# Changing a minibinder against a DUF3052 domain-containing protein

The target is a bacterial DUF3052 domain-containing protein.

Target sequence: MALAAAGYSDTPLPAKLGLKDGMVAAFIALPPELDELADAVNFAQVDRLAEWSAISGSLKYDAVHAFTRQRAEIEDRLGDVETAIKRDGMVWVSWPKKASKVPTDVTEDVIRAEALKRDLVDVKVAAVNEIWSGLKLVIRKDRR

Starting binder sequence: QPLISKEEFERRSAEILEKMAEARKNGTLSEDGFFDLAAKFRKPYRKYMGEDADFDVIELYLNQ

A model of the two together, with the target as the first chain:
Amino acid sequence: MALAAAGYSDTPLPAKLGLKDGMVAAFIALPPELDELADAVNFAQVDRLAEWSAISGSLKYDAVHAFTRQRAEIEDRLGDVETAIKRDGMVWVSWPKKASKVPTDVTEDVIRAEALKRDLVDVKVAAVNEIWSGLKLVIRKDRR
Amino acid sequence: QPLISKEEFERRSAEILEKMAEARKNGTLSEDGFFDLAAKFRKPYRKYMGEDADFDVIELYLNQ
């Protein structure tokens, strides 16, 4: 039962991340080795943003996938990311796995704590690749 | 290379799943309460299964 919600997925990465044709999407600080995600489906629009501070707008995106190694970026900008997604949109926040040895002060708990200060809840954790984990955030049902 | 044994994972997860199931049956499981318990479950899960494994909280909810 609980283990049915879990396990190692062989689902292609775009489908695992819930990317669909017709979405308006933003990728923040997308790593070069994952550049193909921004072309993985027939997006209606894709914004490639070099940094978190570039996110803007309100109720614009179906999906935002933001990469970070620094908790300060989440603390400072997750609210802007939340404002930028549609009420039924999603945010993926990606941070380095411990096994990757990439220096970071980001943990799953940090992301969850920052999301819960806002109207976001964490609904899925997934491996993005061998370096990056991702936490999927959505706006609480009663706040949509 | 799990950070906790299978037995420790099963013990910790069973405690959390039991709380969740009881609260849901008794009508005392709020949305916030469910997400809090799911996050507490995810912690031992990730220690046992590792960072390469996925976990979907919505699937957990639908399968309770």

All structures and binding outcomes described here are computed, and none has been measured.

## The arginines of helix 2

Step 1. Do F9->Y in the binder's helix 1 and R46->D in helix 2 improve on the starting design?

Prediction: No, they are a large setback. Binder R46 forms a salt bridge with target E108 and rests against V125, while F9 has no steady contact. The variant cannot be placed confidently on the target. An aspartate repelling E108 is the likelier cause, but the changes are not separated.

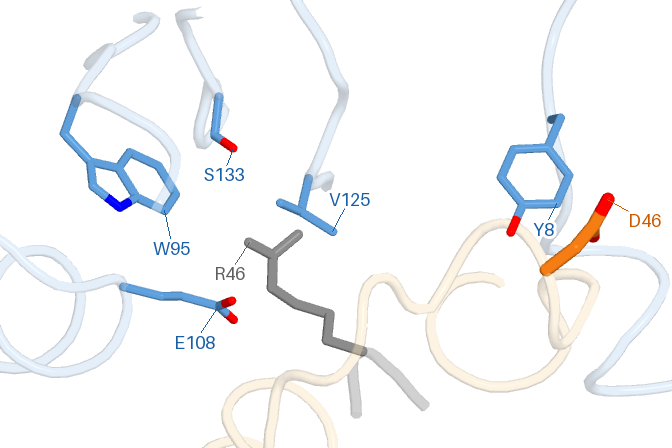
R46->D overlaid on the earlier pose near target E108, V125 and S133, with the old side chain gray, the new one orange and target residues blue. Throughout, dashed lines are the polar contacts of just the one model drawn; only those that persist from model to model count as bonds in the text.

Step 2. Is there any binding benefit from R42->M in helix 2 with N63->Q in helix 3?

Prediction: None; the pair is a major predicted liability. Binder R42 forms salt bridges with target E108 and D122, whereas N63 only brushes target M1 and A4. Again, no reliable placement emerges. Methionine is long but uncharged, so losing those bridges may be responsible.

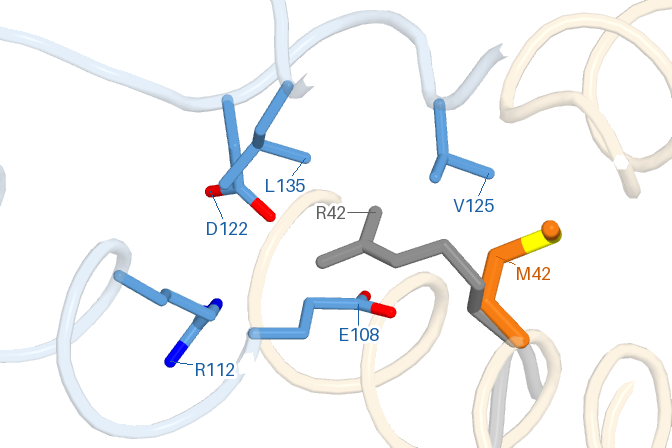
R42->M overlaid on the earlier pose near target E108, R112, D122 and V125.

## Around target V123

Step 3. Does V57->I, in the binder's loop before helix 3, gain or lose affinity?

Prediction: It gains modelled affinity and becomes the current lead. Both residues lie against target V123 and share a backbone hydrogen bond with it. Isoleucine keeps valine's branched shape and may fill the space better. New salt bridges also join binder E31 to target K141 and binder D56 to target K124.

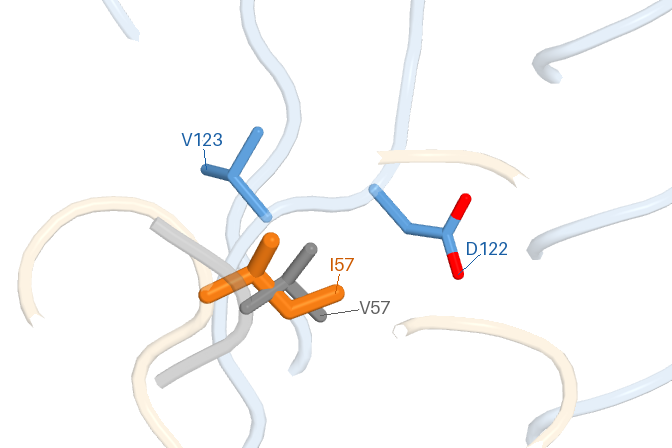
V57->I beside target D122 and V123.

Step 4. Is I58->E, at the start of helix 3, an improvement over the current lead?

Prediction: Yes, and it is carried forward. Glutamate retains isoleucine's contact with target V123 and adds a salt bridge to K136. This site seems to suit a hydrocarbon stem with a negative tip, even though binder D32 loses its bridge to target R140.

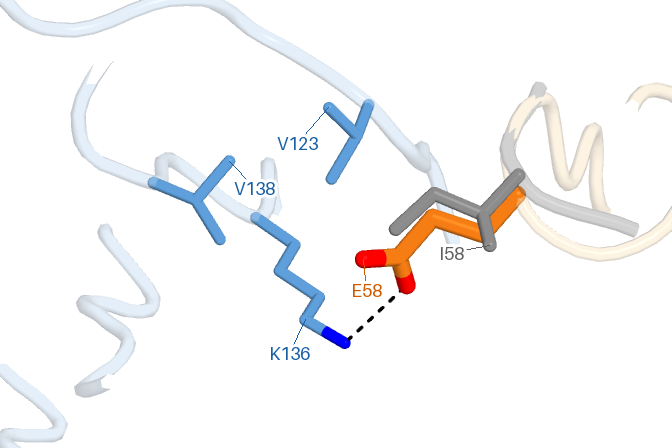
I58->E among target V123, K136 and V138.

## Near the target's N-terminus

Step 5. Does binding benefit from F41->R in helix 2?

Prediction: No benefit or harm is expected, so the lead stays. Binder F41 rests on target L3, while arginine only grazes L3 and A4. That packing may matter little, or a new bridge from binder E31 to target R140 may compensate.

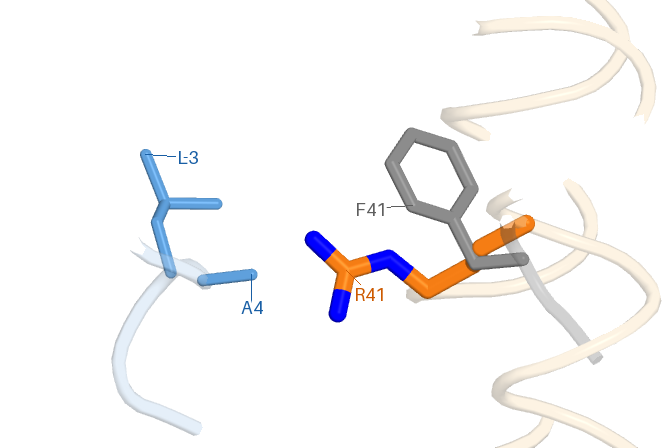
F41->R near target L3 and A4.

Step 6. Does F9->L in helix 1 raise or lower affinity?

Prediction: Neither; computed affinity is about the same, and the change is not kept. Neither side chain holds a steady target contact, which fits the indifference to a smaller hydrophobic residue.

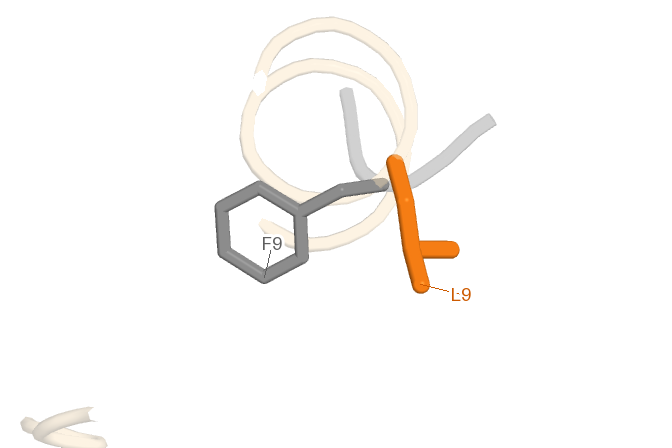
F9->L with the old binder overlaid on the new pose and no target residue close enough to draw.

Step 7. Is Y45->H in helix 2 an improvement on the current lead?

Prediction: No, it is a long step backward. The tyrosine hydrogen-bonds to the backbone of target G7. Histidine instead sits against target A6, and the binder shifts. The shorter, more polar side chain may be unable to hold this stretch of target in the same arrangement.

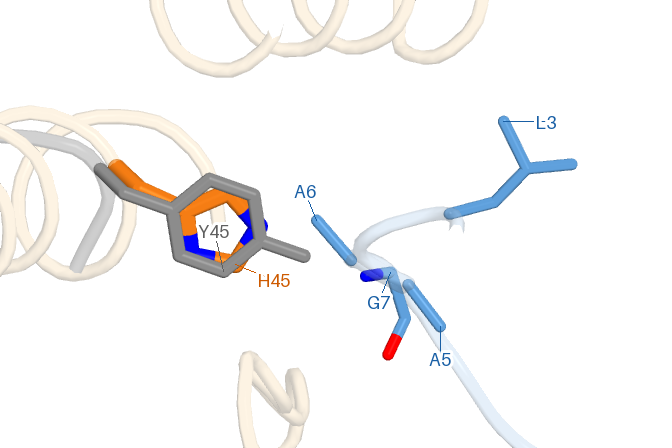
Y45->H beside target L3, A5, A6 and G7.

## Charges on the target's strands

Step 8. Any binding benefit from R42->W in helix 2?

Prediction: None; it is a predicted liability. The arginine pairs with target E108 and D122 and lies against V125 and L135, whereas tryptophan makes no lasting contact. This single change suggests that bulk cannot replace a flexible, positive side chain at this acidic patch.

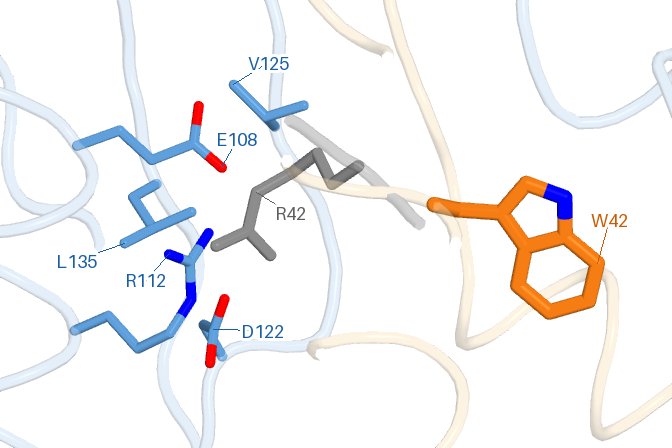
R42->W near target E108, D122, V125 and L135.

Step 9. Does E58->V in helix 3 gain or lose affinity?

Prediction: It loses a great deal of predicted affinity. Valine still touches target V123, but the salt bridge to K136 disappears. Since isoleucine also fares worse than glutamate, charge is probably what distinguishes them here.

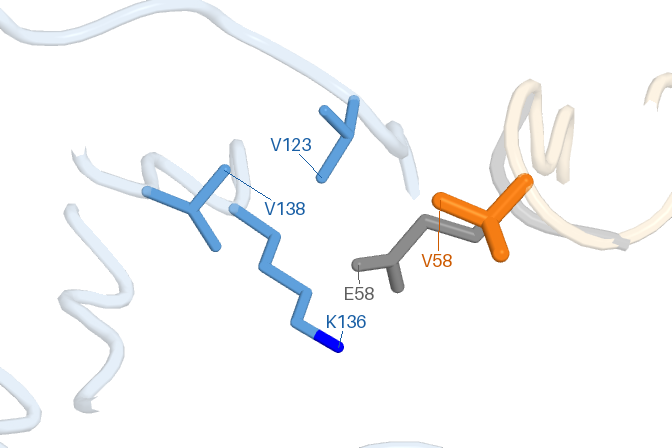
E58->V among target V123, K136 and V138.

## Helices 1 and 2

Step 10. Do S13->T in helix 1 and F41->L in helix 2 improve on the current lead?

Prediction: Yes, and both join the lead. Binder S13 only skims target M1 and L3, whereas threonine settles against L3. Leucine preserves the L3 contact that phenylalanine makes. The added methyl group and smaller neighbor may fit around L3 better, but neither change can be credited alone.

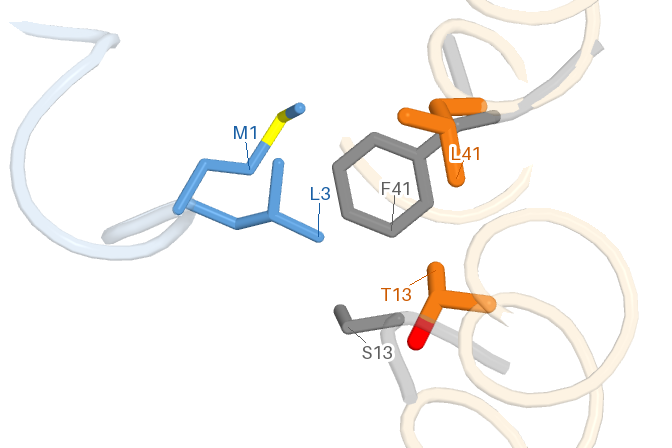
S13->T and F41->L beside target M1 and L3.

Step 11. Is there a binding benefit from K40->E in helix 2?

Prediction: None; modelled binding worsens. Binder K40 lies at the edge of contact with target R112, so an acid might seem attractive, yet glutamate forms no steady contact. Binder E31 and D32 rearrange around target R140 and K141, but the contacts do not clearly explain the loss.

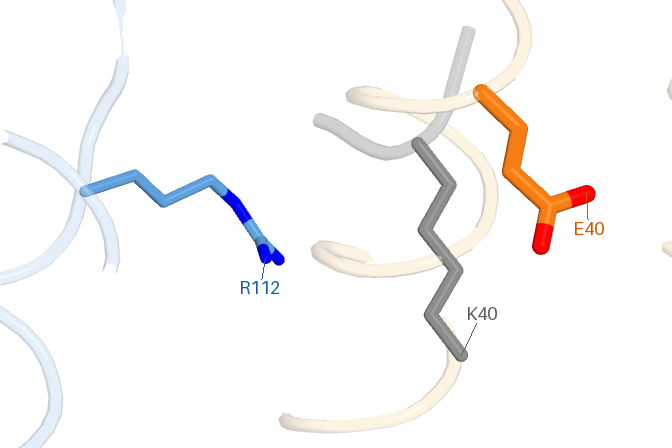
K40->E near target R112.

Step 12. Does affinity rise or fall with F9->K in helix 1?

Prediction: Neither; expected affinity is conserved, and the lead keeps F9. In this lead the phenylalanine brushes target L3, while lysine has no stable partner. The binder shifts and its T13 leaves L3 without evident cost, suggesting that this edge is tolerant.

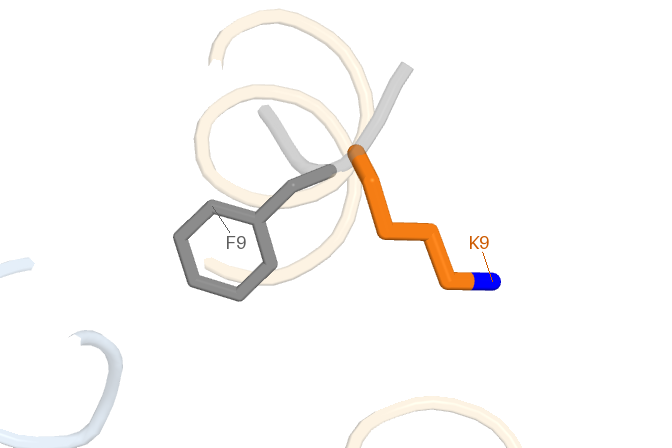
F9->K with the old binder overlaid on the new pose and no target residue within drawing range.

## Helices 2 and 3

Step 13. Is D36->S in helix 2 with L60->Y in helix 3 an improvement?

Prediction: No, it falls far behind the lead. Serine gives up the aspartate's salt bridge to target R140. Tyrosine reaches target M1, where leucine only grazes A6. The lost charge, the larger ring or both could be responsible.

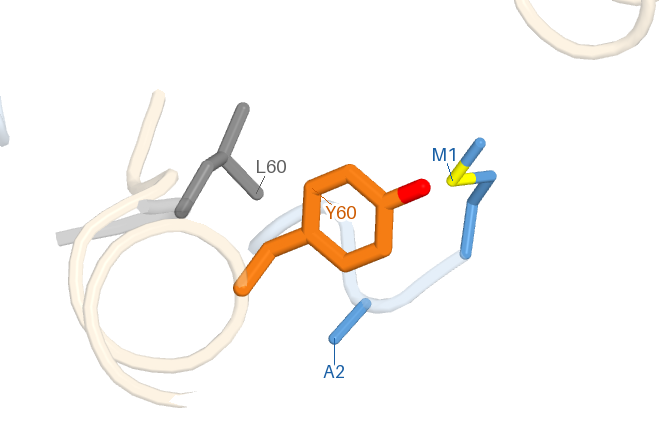
L60->Y near target M1 and A2, with the old binder overlaid on the new pose.

Step 14. Does binding benefit from E58->V with L60->F, both in helix 3?

Prediction: No; the computed penalty is large. Phenylalanine trades leucine's faint contact with target A6 for packing against L3, while valine keeps V123 but loses the bridge to K136. E58->V is very costly alone, so L60->F fails to rescue it, and its own effect is unclear.

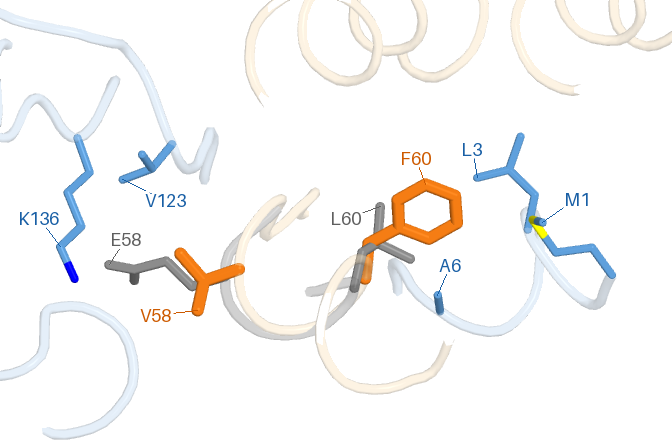
L60->F and E58->V with target L3, A6, V123 and K136.

Step 15. Does P44->A in helix 2 gain or lose affinity?

Prediction: It gains predicted affinity and enters the lead. Neither residue has a steady target contact, so the effect is probably indirect. Proline lacks the backbone NH needed for helical hydrogen bonding, and alanine may steady the helix bearing binder R42, Y45 and R46. Binder E31 and D32 also gain bridges to target R140, although these appear in steps 11 and 12 without benefit.

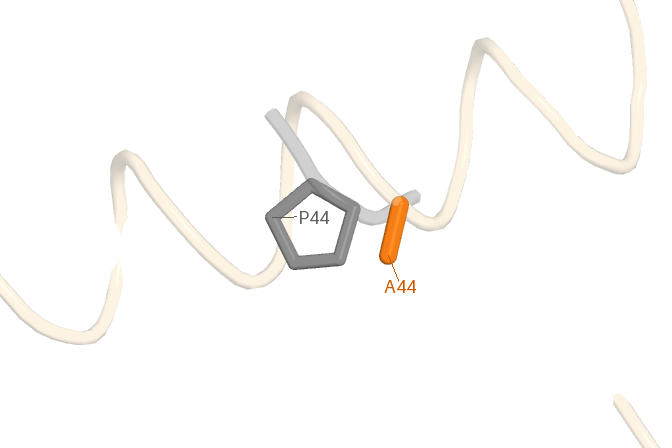
P44->A, with no target residue near enough to show.

## The binder's loop and the helices before it

Step 16. Do R42->Y in helix 2 and F55->L in the loop improve on the current lead?

Prediction: No, they are a step backward. Tyrosine retains contact with target V125 and hydrogen-bonds to the backbone of V123 and K124, but lacks arginine's bridges to E108 and D122. Leucine keeps phenylalanine's backbone bond to V125. Lost charge fits all the replacements of binder R42, though F55->L may contribute.

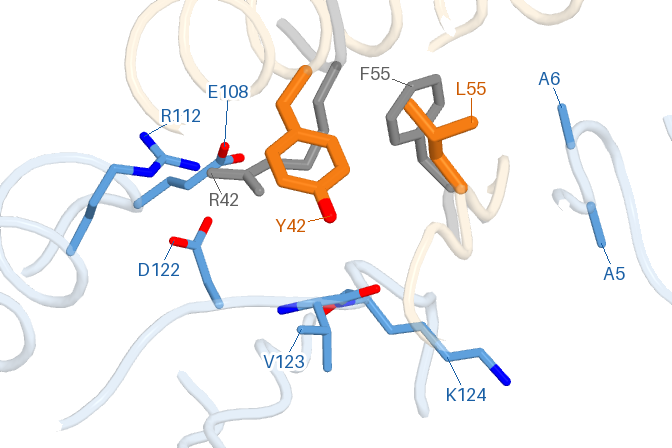
R42->Y and F55->L near target E108, D122, V123 and K124.

Step 17. Any binding benefit from E18->L in helix 1?

Prediction: No benefit and no harm are expected, and the lead is unchanged. Neither residue engages the target steadily, so the added hydrophobic surface apparently finds nothing to bind.

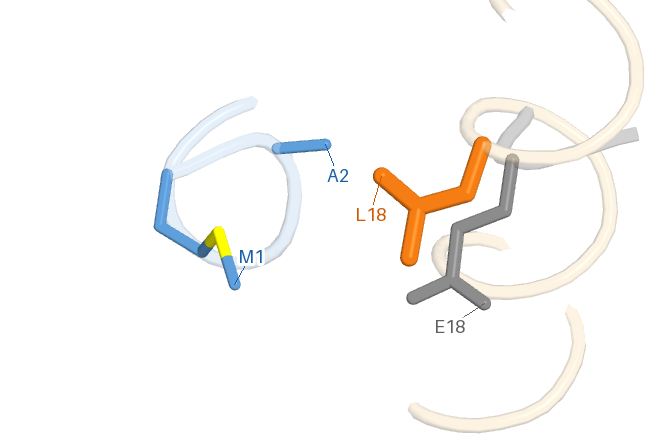
E18->L with target M1 and A2.

## The whole interface

The best design carries S13->T, F41->L, P44->A, V57->I and I58->E. It is predicted to bind far better than the starting design, with a confidently modelled interface.

Final binder sequence: QPLISKEEFERRTAEILEKMAEARKNGTLSEDGFFDLAAKLRKAYRKYMGEDADFDIEELYLNQ

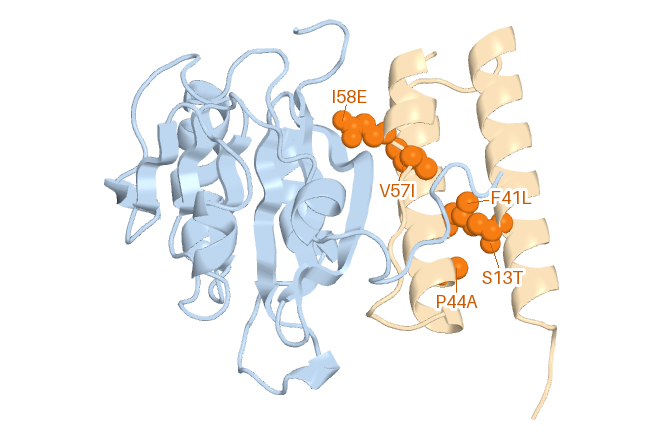
The final complex, with the target pale blue, the binder pale orange and side chains that differ from the start as orange spheres.

The predictions favor a binder that pairs its backbone with the target's V123 to V125 strand, here through F55, I57 and E58, and surrounds that pairing with complementary charges. Isoleucine is preferred to valine at binder position 57. Position 58 favors glutamate for target K136, and position 42 favors arginine for target E108 and D122. Binder R46, finally contacting target V125 and S133, also looks worth keeping, though it is only tested in a pair. Binder E31, D32, D52, D54 and D56 meet basic target residues, but their importance is untested.

In helix 2, the predictions favor tyrosine over histidine at 45, alanine over proline at 44 and lysine over glutamate at 40. T13 and L41 help as a pair, while the single changes at 9, 18 and 41 make little difference. Above all, the predictions argue against trading the salt bridges at binder positions 42 and 58 for hydrophobic or aromatic side chains.